# Mutations in an antibody Fv against the ThsB TIR-like domain

The binder covered a patch of helices and loops on a bacterial Thoeris protein, the ThsB TIR-like domain, where aromatic and aliphatic side chains lie among asparagines and charged groups. All structures and binding effects described here were computed, and only experiments could confirm them.

Target sequence: MSDSRQNVFVSFDYDNDLQLKEGLIGQSRNDNSPFDVADFSMKEAAPQSKWRKEARGRIERCSVVIVMCGQHTDKASGVSAEITIARELDKPYFLLRGYRKRKCVKPKSAKSTDKMYNWTWNNLELLLAGHR

Starting Fv: VH: EVQLQQSGAELVRPGASVKLSCTGSGFTDDVSLMHWVKQRPEQGLEWIGRIIPKYGDAKYDPKFQGKATMTADTSSNTAYLQLSSLTSEDTAVYYCARVDEDGKLYWGQGTTLTVSS VL: DIVMTQSQKFMSTSVGDRVSVTCKASQNIGYDIAWYQQKPGQSPKALIYSDDSRASGVPDRFTGSGSGTDFTLTISNVQSEDLAEYFCQQDYGSLWTFGAGTKLELK

Here is the predicted structure of the unmutated complex.
């Protein structure tokens, strides 16, 4: 259908899981990748209205939010805020298990019906096409 | 039991077109990627492309762009591979393969296509 | 394209031995590799996916290992029915590529 790449926002636990964003960026640079990573993932900081306004603008300009789930994602308030913003904007999002051999947890703001998918190319292609 | 059943062998003339089919059964998920693979004795396994049947979203290896067309009918759980302007280079066994959400791979039995005058 | 290289076209072994089939990717593909067994006149049978996950019904003597660029399929306690060709396949990115295969022969 579309041969253009989607522009995605990557939500992740900055303090613990930066390598997950870096891995996803590496995949986006594949010649046949269905997506480009927006290079505006925000460092989590003390809550400020300016931070949230900037995050909202960045998420609004993307077609989808990819949430990279790690071992401490339930404690990453920035991730939970970004999911809340995505829902307010009616922006699709999906959750990926960041580690193959480590227990991964959902962000606190995730719904019980939000499935955490294995991080594979097949799942990325399905999820970007709208499968949930 | 999870199965992919492919259509029977085809003998066709150069210049013709053919449409091969791959029907799934026993799968519990309603969305998957379906891949098509060509195998010739001296060329090994070659990926043709994949389709997301629910959305009709197809992606092809550049070598097969214009040669192959993948379609699907979700009501019958069937994927199709159409090959056009057949030549002797298209003589091969063609496989369908499905990947589930866990990354498990399921292969059809293959369809032998012979292009001969 | 990501080239998958199986440097050994043939390998000889004996029943009960341990054999390792190797595969090298032309770039880092993480763990995105699968291994297949194919016998004459049959379709490829998936043995291993996602580097070390064994497919349903595959005996424990088949194990996969490696990451990045260097991958190995190990067959311990080789049986006569393991006479077959073995292929590696990458599924990194949206494009599949396959190794040329390694034929396992019994001495």
């Amino acid at each position: 259908m579309s041969d253009s790449r989607q522009n995605v926002f990557v939500s992740f636990d900055y303090d613990n899981d930066l390598q997950l964003k870096e891995g996803l960026i590496g995949q986006s640079r594949n010649d046949n990748s269905p997506f480009d990573v927006a290079d505006f993932s925000m460092k989590e900081a003390a809550p400020q209205s300016k931070w949230r306004k900037e995050a909202r603008g960045r998420i609004e300009r993307c077609s989808v939010v990819i949430v990279m789930c790690g071992q401490h994602t339930d404690k990453a308030s920035g991730v939970s805020a970004e999911i809340t913003i995505a829902r307010e904007l009616d922006k699709p999002y999906f959750l990926l298990r960041g580690y193959r051999k480590r227990k991964c947890v959902k962000p606190k703001s995730a719904k019980s019906t939000d499935k955490m998918y294995n991080w594979t190319w097949n799942n990325l292609e399905l999820l970007l096409a709208g499968h949930r | 039991e999870v199965q992919l059943q492919q259509s029977g062998a085809e003998l066709v003339r150069p210049g013709a077109s053919v449409k091969l089919s791959c029907t799934g059964s026993g799968f519990t998920d309603d969305v998957s990627l379906m891949h098509w693979v060509k195998q010739r004795p001296e060329q090994g396994l070659e990926w043709i492309g994949r389709i997301i049947p629910k959305y009709g979203d197809a992606k092809y290896d550049p070598k097969f762009q214009g040669k192959a067309t993948m379609t699907a009918d979700t009501s019958s759980n069937t994927a199709y591979l159409q090959l056009s302007s057949l030549t002797s280079e298209d003589t091969a066994v063609y496989y369908c393969a499905r990947v589930d959400e866990d990354g498990k791979l399921y292969w059809g039995q293959g369809t032998t296509l012979t292009v001969s005058s | 394209d990501i080239v998958m290289t199986q440097s050994q076209k043939f390998m000889s072994t004996s029943v009960g031995d341990r054999v390792s089939v190797t595969c090298k990717a032309s770039q880092n593909i993480g763990y995105d590799i699968a291994w297949y067994q194919q016998k004459p006149g049959q379709s490829p049978k998936a043995l291993i996916y996602s580097d070390d996950s064994r497919a349903s019904g595959v005996p424990d003597r088949f194990t996969g290992s490696g990451s990045g660029t260097d991958f190995t399929l190990t067959i311990s306690n080789v049986q006569s029915e393991d006479l077959a060709e073995y292929f590696c396949q990458q599924d990194y990115g949206s494009l599949w590529t396959f190794g040329a295969g390694t034929k396992l022969e019994l001495k």

Binder residues are marked heavy or light, and numbering runs sequentially along each chain, without an antibody scheme.

1. Heavy Y55W + light Y92V was favored by the calculation over the starting design. In CDR-L3, the tyrosine had rested against target W121; valine kept that contact, added packing against target N30 and N32, and hydrogen-bonded to the latter through its backbone. In CDR-H2, the old tyrosine had grazed target H131, and the tryptophan found no steady partner. Elsewhere, light D32 and S94 engaged target W121, while light S53 replaced light Y31 in contacting target R100. The contacts point toward the valine, but the mutations were not tested separately. Both were carried forward as the current lead.

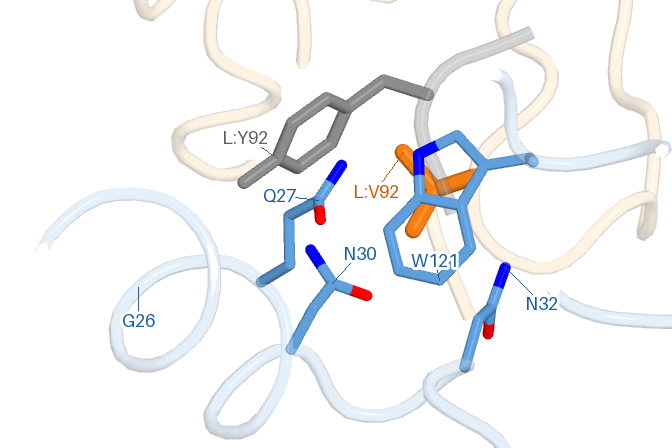
Light Y92V, with the old side chain gray, the new one orange, and target G26, Q27, N30, N32 and W121 blue. Only one of the repeated predictions is pictured each time, with dashes for its possible hydrogen bonds; the text goes by what most predictions agree on, which may be fewer bonds.

2. With light V92K, computed binding went down sharply. No reliable pose emerged, so the lysine's contacts are unknown. A long, charged side chain probably suited the valine's place among target N30, N32 and W121 poorly.

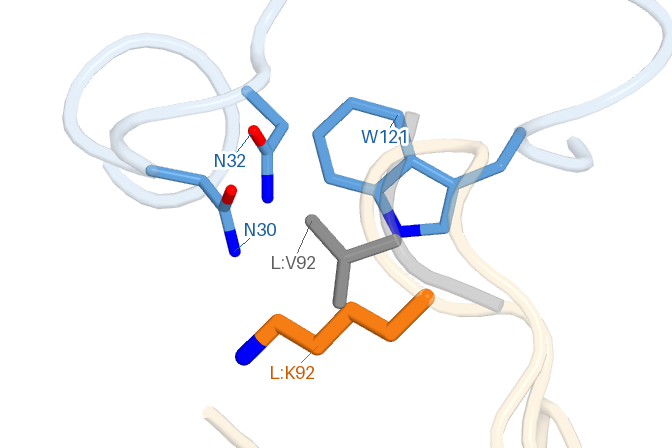
Light V92K with target N30, N32 and W121.

3. Heavy L33T left computed binding about level. This CDR-H1 leucine had packed against target N122 and L126, whereas threonine hydrogen-bonded to the asparagine. Other contacts came and went, including the loss of the salt bridge from light D52 to target R100. Gains and losses may have cancelled, and leucine stayed.

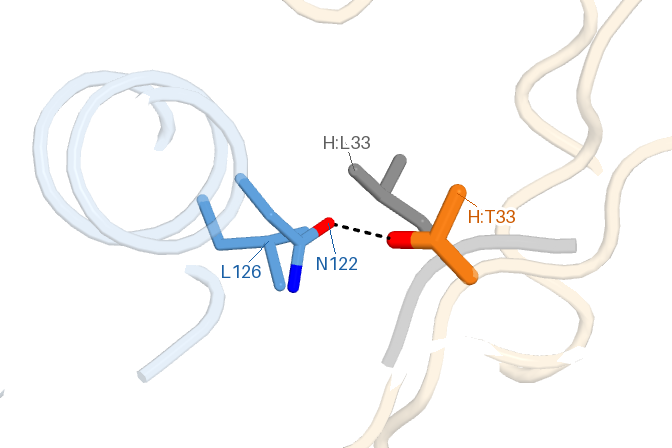
Heavy L33T beside target N122 and L126.

4. Light D91L made little difference to the calculation and was not kept. Aspartate and leucine alike only brushed target W121 from CDR-L3, so the added hydrophobic surface apparently found little use. Light S94 lost its hydrogen bond to that tryptophan's backbone without evident cost.

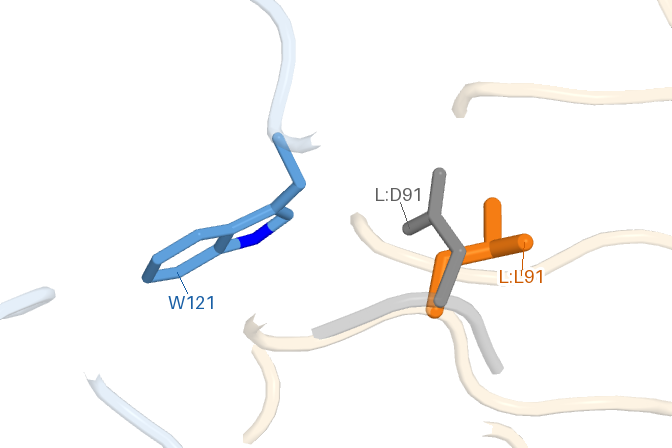
Light D91L beside target W121.

5. Heavy V99S + light V92F was strongly disfavored by the calculation. The CDR-H3 valine had lain against target N122, and the light-chain valine against target N30, N32 and W121. The variant could not be placed with confidence. Lost packing at the first site or crowding at the second could have been responsible.

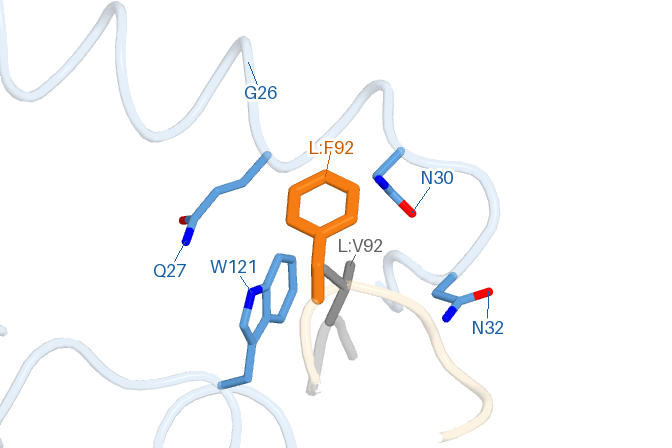
Light V92F, with the variant laid onto the earlier design's pose, near target Q27, N30, N32 and W121.

6. Computed binding hardly moved with heavy E101R. The CDR-H3 glutamate had formed a salt bridge with target K115. Arginine instead lay against target Y117, H131 and R132, hydrogen-bonding to the backbones of the last two, while its own backbone kept the bond to target N123. The charge reversal seems to have been tolerated because the longer side chain found other partners. The current lead retained glutamate.

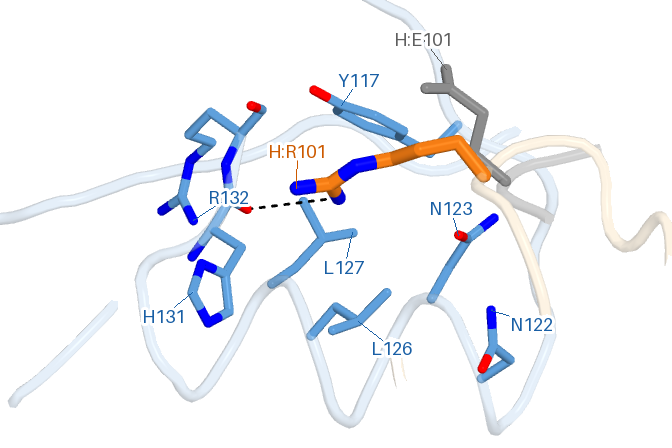
Heavy E101R among target Y117, N123, H131 and R132.

7. Heavy L33I was predicted to boost binding and joined the current lead. Isoleucine preserved the packing against target N122 and L126 and extended it to target E125. Heavy W55 also settled against target A129 and G130, although heavy D57 came near the like-charged target E125. Since threonine is also beta-branched and had brought no gain, the benefit probably required both that shape and a larger nonpolar surface.

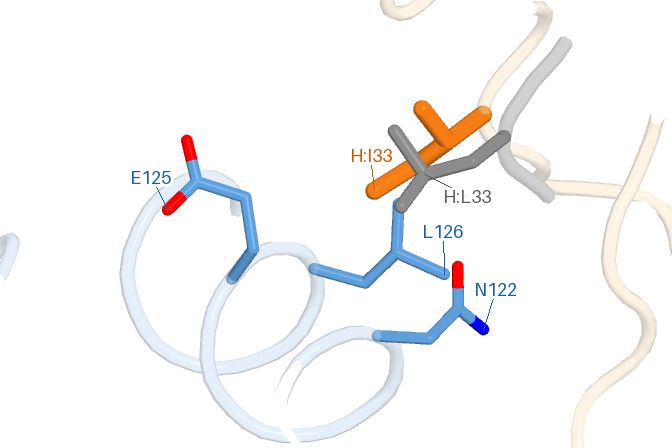
Heavy L33I with target N122, E125 and L126.

8. Light D32F sent computed binding up. The CDR-L1 aspartate had both touched and hydrogen-bonded to target W121. Phenylalanine gave up the bond but packed against target Q27 as well as W121, plausibly because a broad ring complements a glutamine and an indole better than a small carboxylate does. Light Y31 regained target R100, heavy D57 no longer sat close to target E125, and heavy W55 left target A129 and G130. This variant became the current lead.

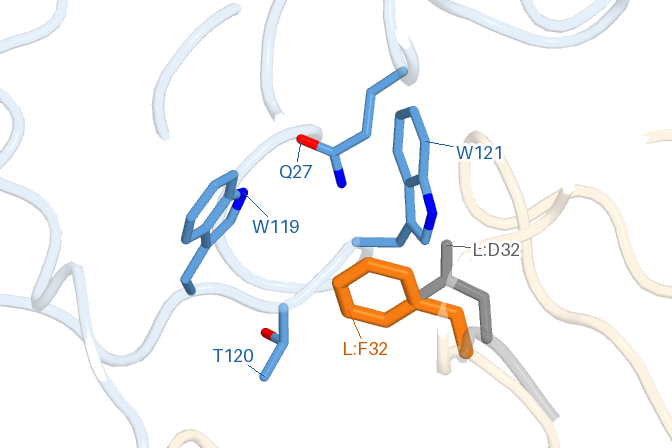
Light D32F near target Q27, W119, T120 and W121.

9. The calculation disfavored heavy V99T + light V92Y. Threonine still packed against target N122 and added a hydrogen bond to it. Tyrosine, however, engaged target G26, Q27 and N30, abandoning the valine's contacts with target N32 and W121. The pose shifted, separating light F32 from target W121 and breaking the bond from light Q27 to target D31. New polar contacts, including a salt bridge from heavy K59 to target E125, apparently did not compensate.

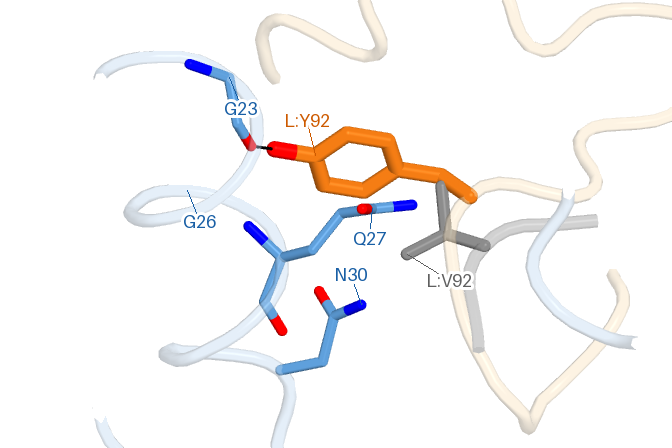
Light V92Y, with the old binder laid onto the new pose, near target G23, G26, Q27 and N30.

10. Light Q27H was predicted to diminish binding. This CDR-L1 glutamine had hydrogen-bonded to target N30 and to both the side chain and backbone of target D31. Histidine held no lasting contact, suggesting that its rigid ring could not reproduce the reach and geometry of the flexible amide.

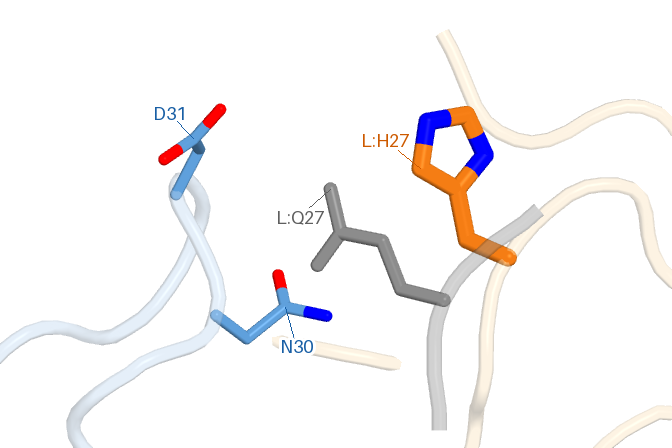
Light Q27H beside target N30 and D31.

11. For heavy V31L + heavy D102Y, computed binding went down. In CDR-H1, leucine exchanged the valine's contact with target H131 for target Y117 and L126. In CDR-H3, the aspartate's hydrogen bond to target N118 gave way to a tyrosine that only skimmed target K115 and N118. That lost bond is a plausible cause, though either mutation may have contributed.

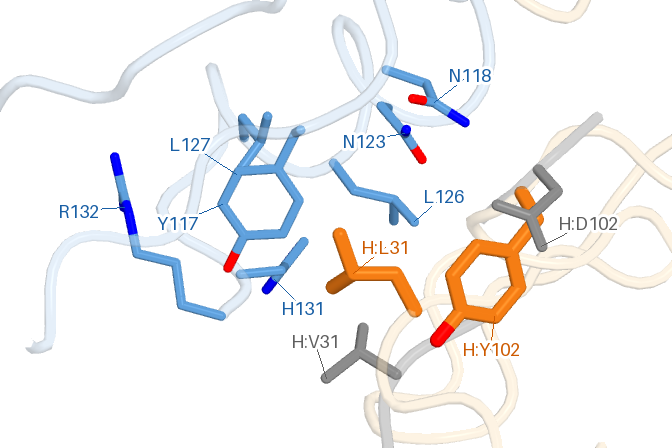
Heavy V31L + heavy D102Y with target Y117, N118, L126 and H131.

12. Light V92Y alone was predicted to diminish binding greatly. Tyrosine again left target N32 and W121, this time engaging target G23, G26, Q27 and N30. In the shifted pose, light F32 lost target W121, light Q27 lost its bond to target D31, and heavy I33 lost target E125. The ring seemed to fit only by displacing the Fv. The milder decline in variant 9 hints that heavy V99T softened the damage there.

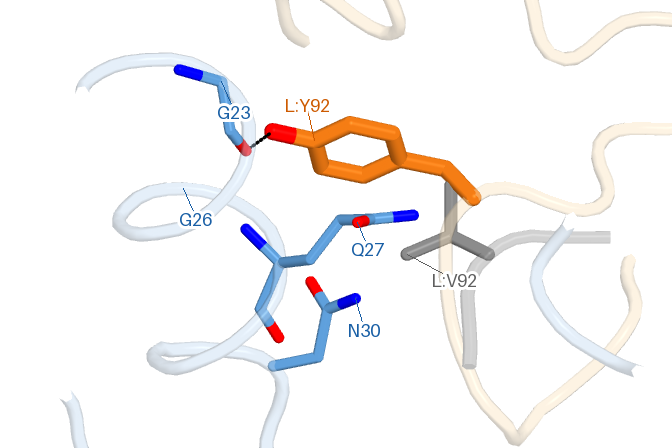
Light V92Y near target G23, G26, Q27 and N30, with the old binder superposed on the new pose.

13. Computed binding fell steeply with heavy E101S + light Q27Y. Serine kept the backbone bond to target N123 but lost the salt bridge to target K115, and tyrosine retained none of the glutamine's hold on target N30 and D31. Variant 10 makes the light-chain mutation a likely contributor. Serine may also have cost something, since unlike arginine it found no replacement partners.

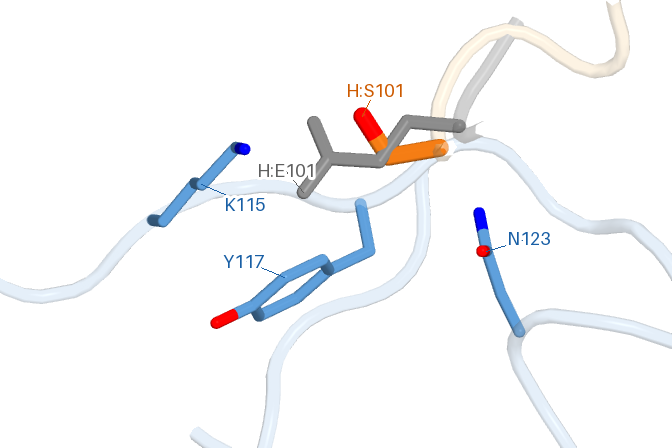
Heavy E101S with target K115, Y117 and N123.

14. Heavy W55T + light F32D was disfavored by the calculation. Heavy W55 touched target H131 in the current lead, and threonine did likewise. The restored aspartate recovered its hydrogen bond to target W121 but lost the ring's contact with target Q27. Light D91 also came away from target W121, and heavy D57 again approached target E125. The result agrees with variant 8, although an effect of the threonine cannot be excluded.

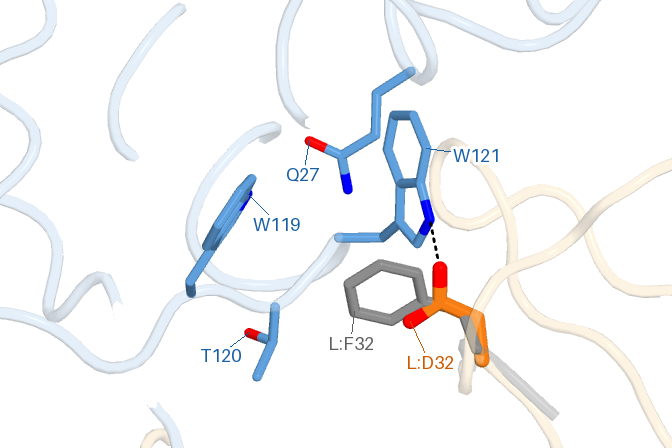
Light F32D near target Q27, W119, T120 and W121.

15. Light N28Y + light V92E drove computed binding far down. Light N28, in CDR-L1, had bonded to target N30 through its backbone, but no dependable pose was obtained to show what either new residue did. Placing a charge against target N30, N32 and W121 may have been costly, as suspected for lysine, though the two mutations cannot be disentangled.

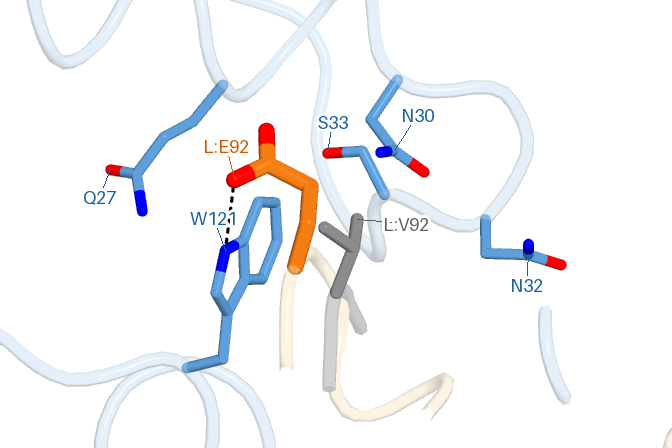
Light V92E with target Q27, N30, N32, S33 and W121.

The best design overall was variant 8, carrying heavy L33I + heavy Y55W + light D32F + light Y92V. The calculation favored it by a wide margin over the start, with moderate confidence in its predicted interface.

Final Fv: VH: EVQLQQSGAELVRPGASVKLSCTGSGFTDDVSIMHWVKQRPEQGLEWIGRIIPKWGDAKYDPKFQGKATMTADTSSNTAYLQLSSLTSEDTAVYYCARVDEDGKLYWGQGTTLTVSS VL: DIVMTQSQKFMSTSVGDRVSVTCKASQNIGYFIAWYQQKPGQSPKALIYSDDSRASGVPDRFTGSGSGTDFTLTISNVQSEDLAEYFCQQDVGSLWTFGAGTKLELK

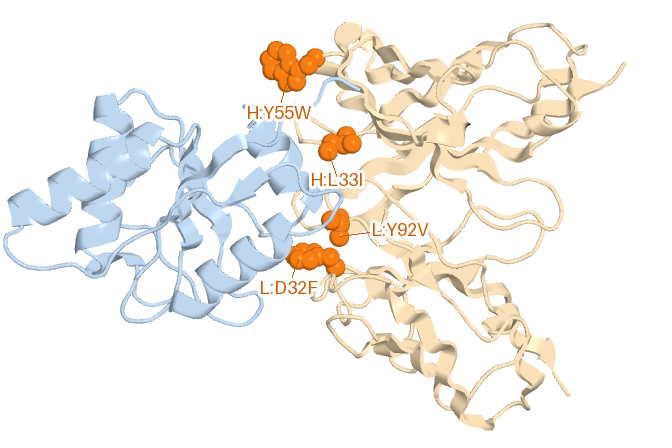
The whole final complex, with the target pale blue, the binder pale orange, and side chains that differ from the start as orange spheres.

Against this target, the predictions favored nonpolar packing around target W121, with an aromatic ring at light 32 and a compact valine at light 92. They also favored isoleucine at heavy 33, against target N122, E125 and L126, and glutamine at light 27 to hydrogen-bond with target N30 and D31. Other polar contacts completed the modelled interface: heavy R50 with target E125, light D52 with target R100 and K101, and heavy D102 with target N118, though none of these was tested alone. Heavy 101 accepted glutamate or arginine, and light 91 aspartate or leucine. The calculation argued against replacing light Q27 with a ring and, most consistently, against replacing light V92 with anything aromatic or charged.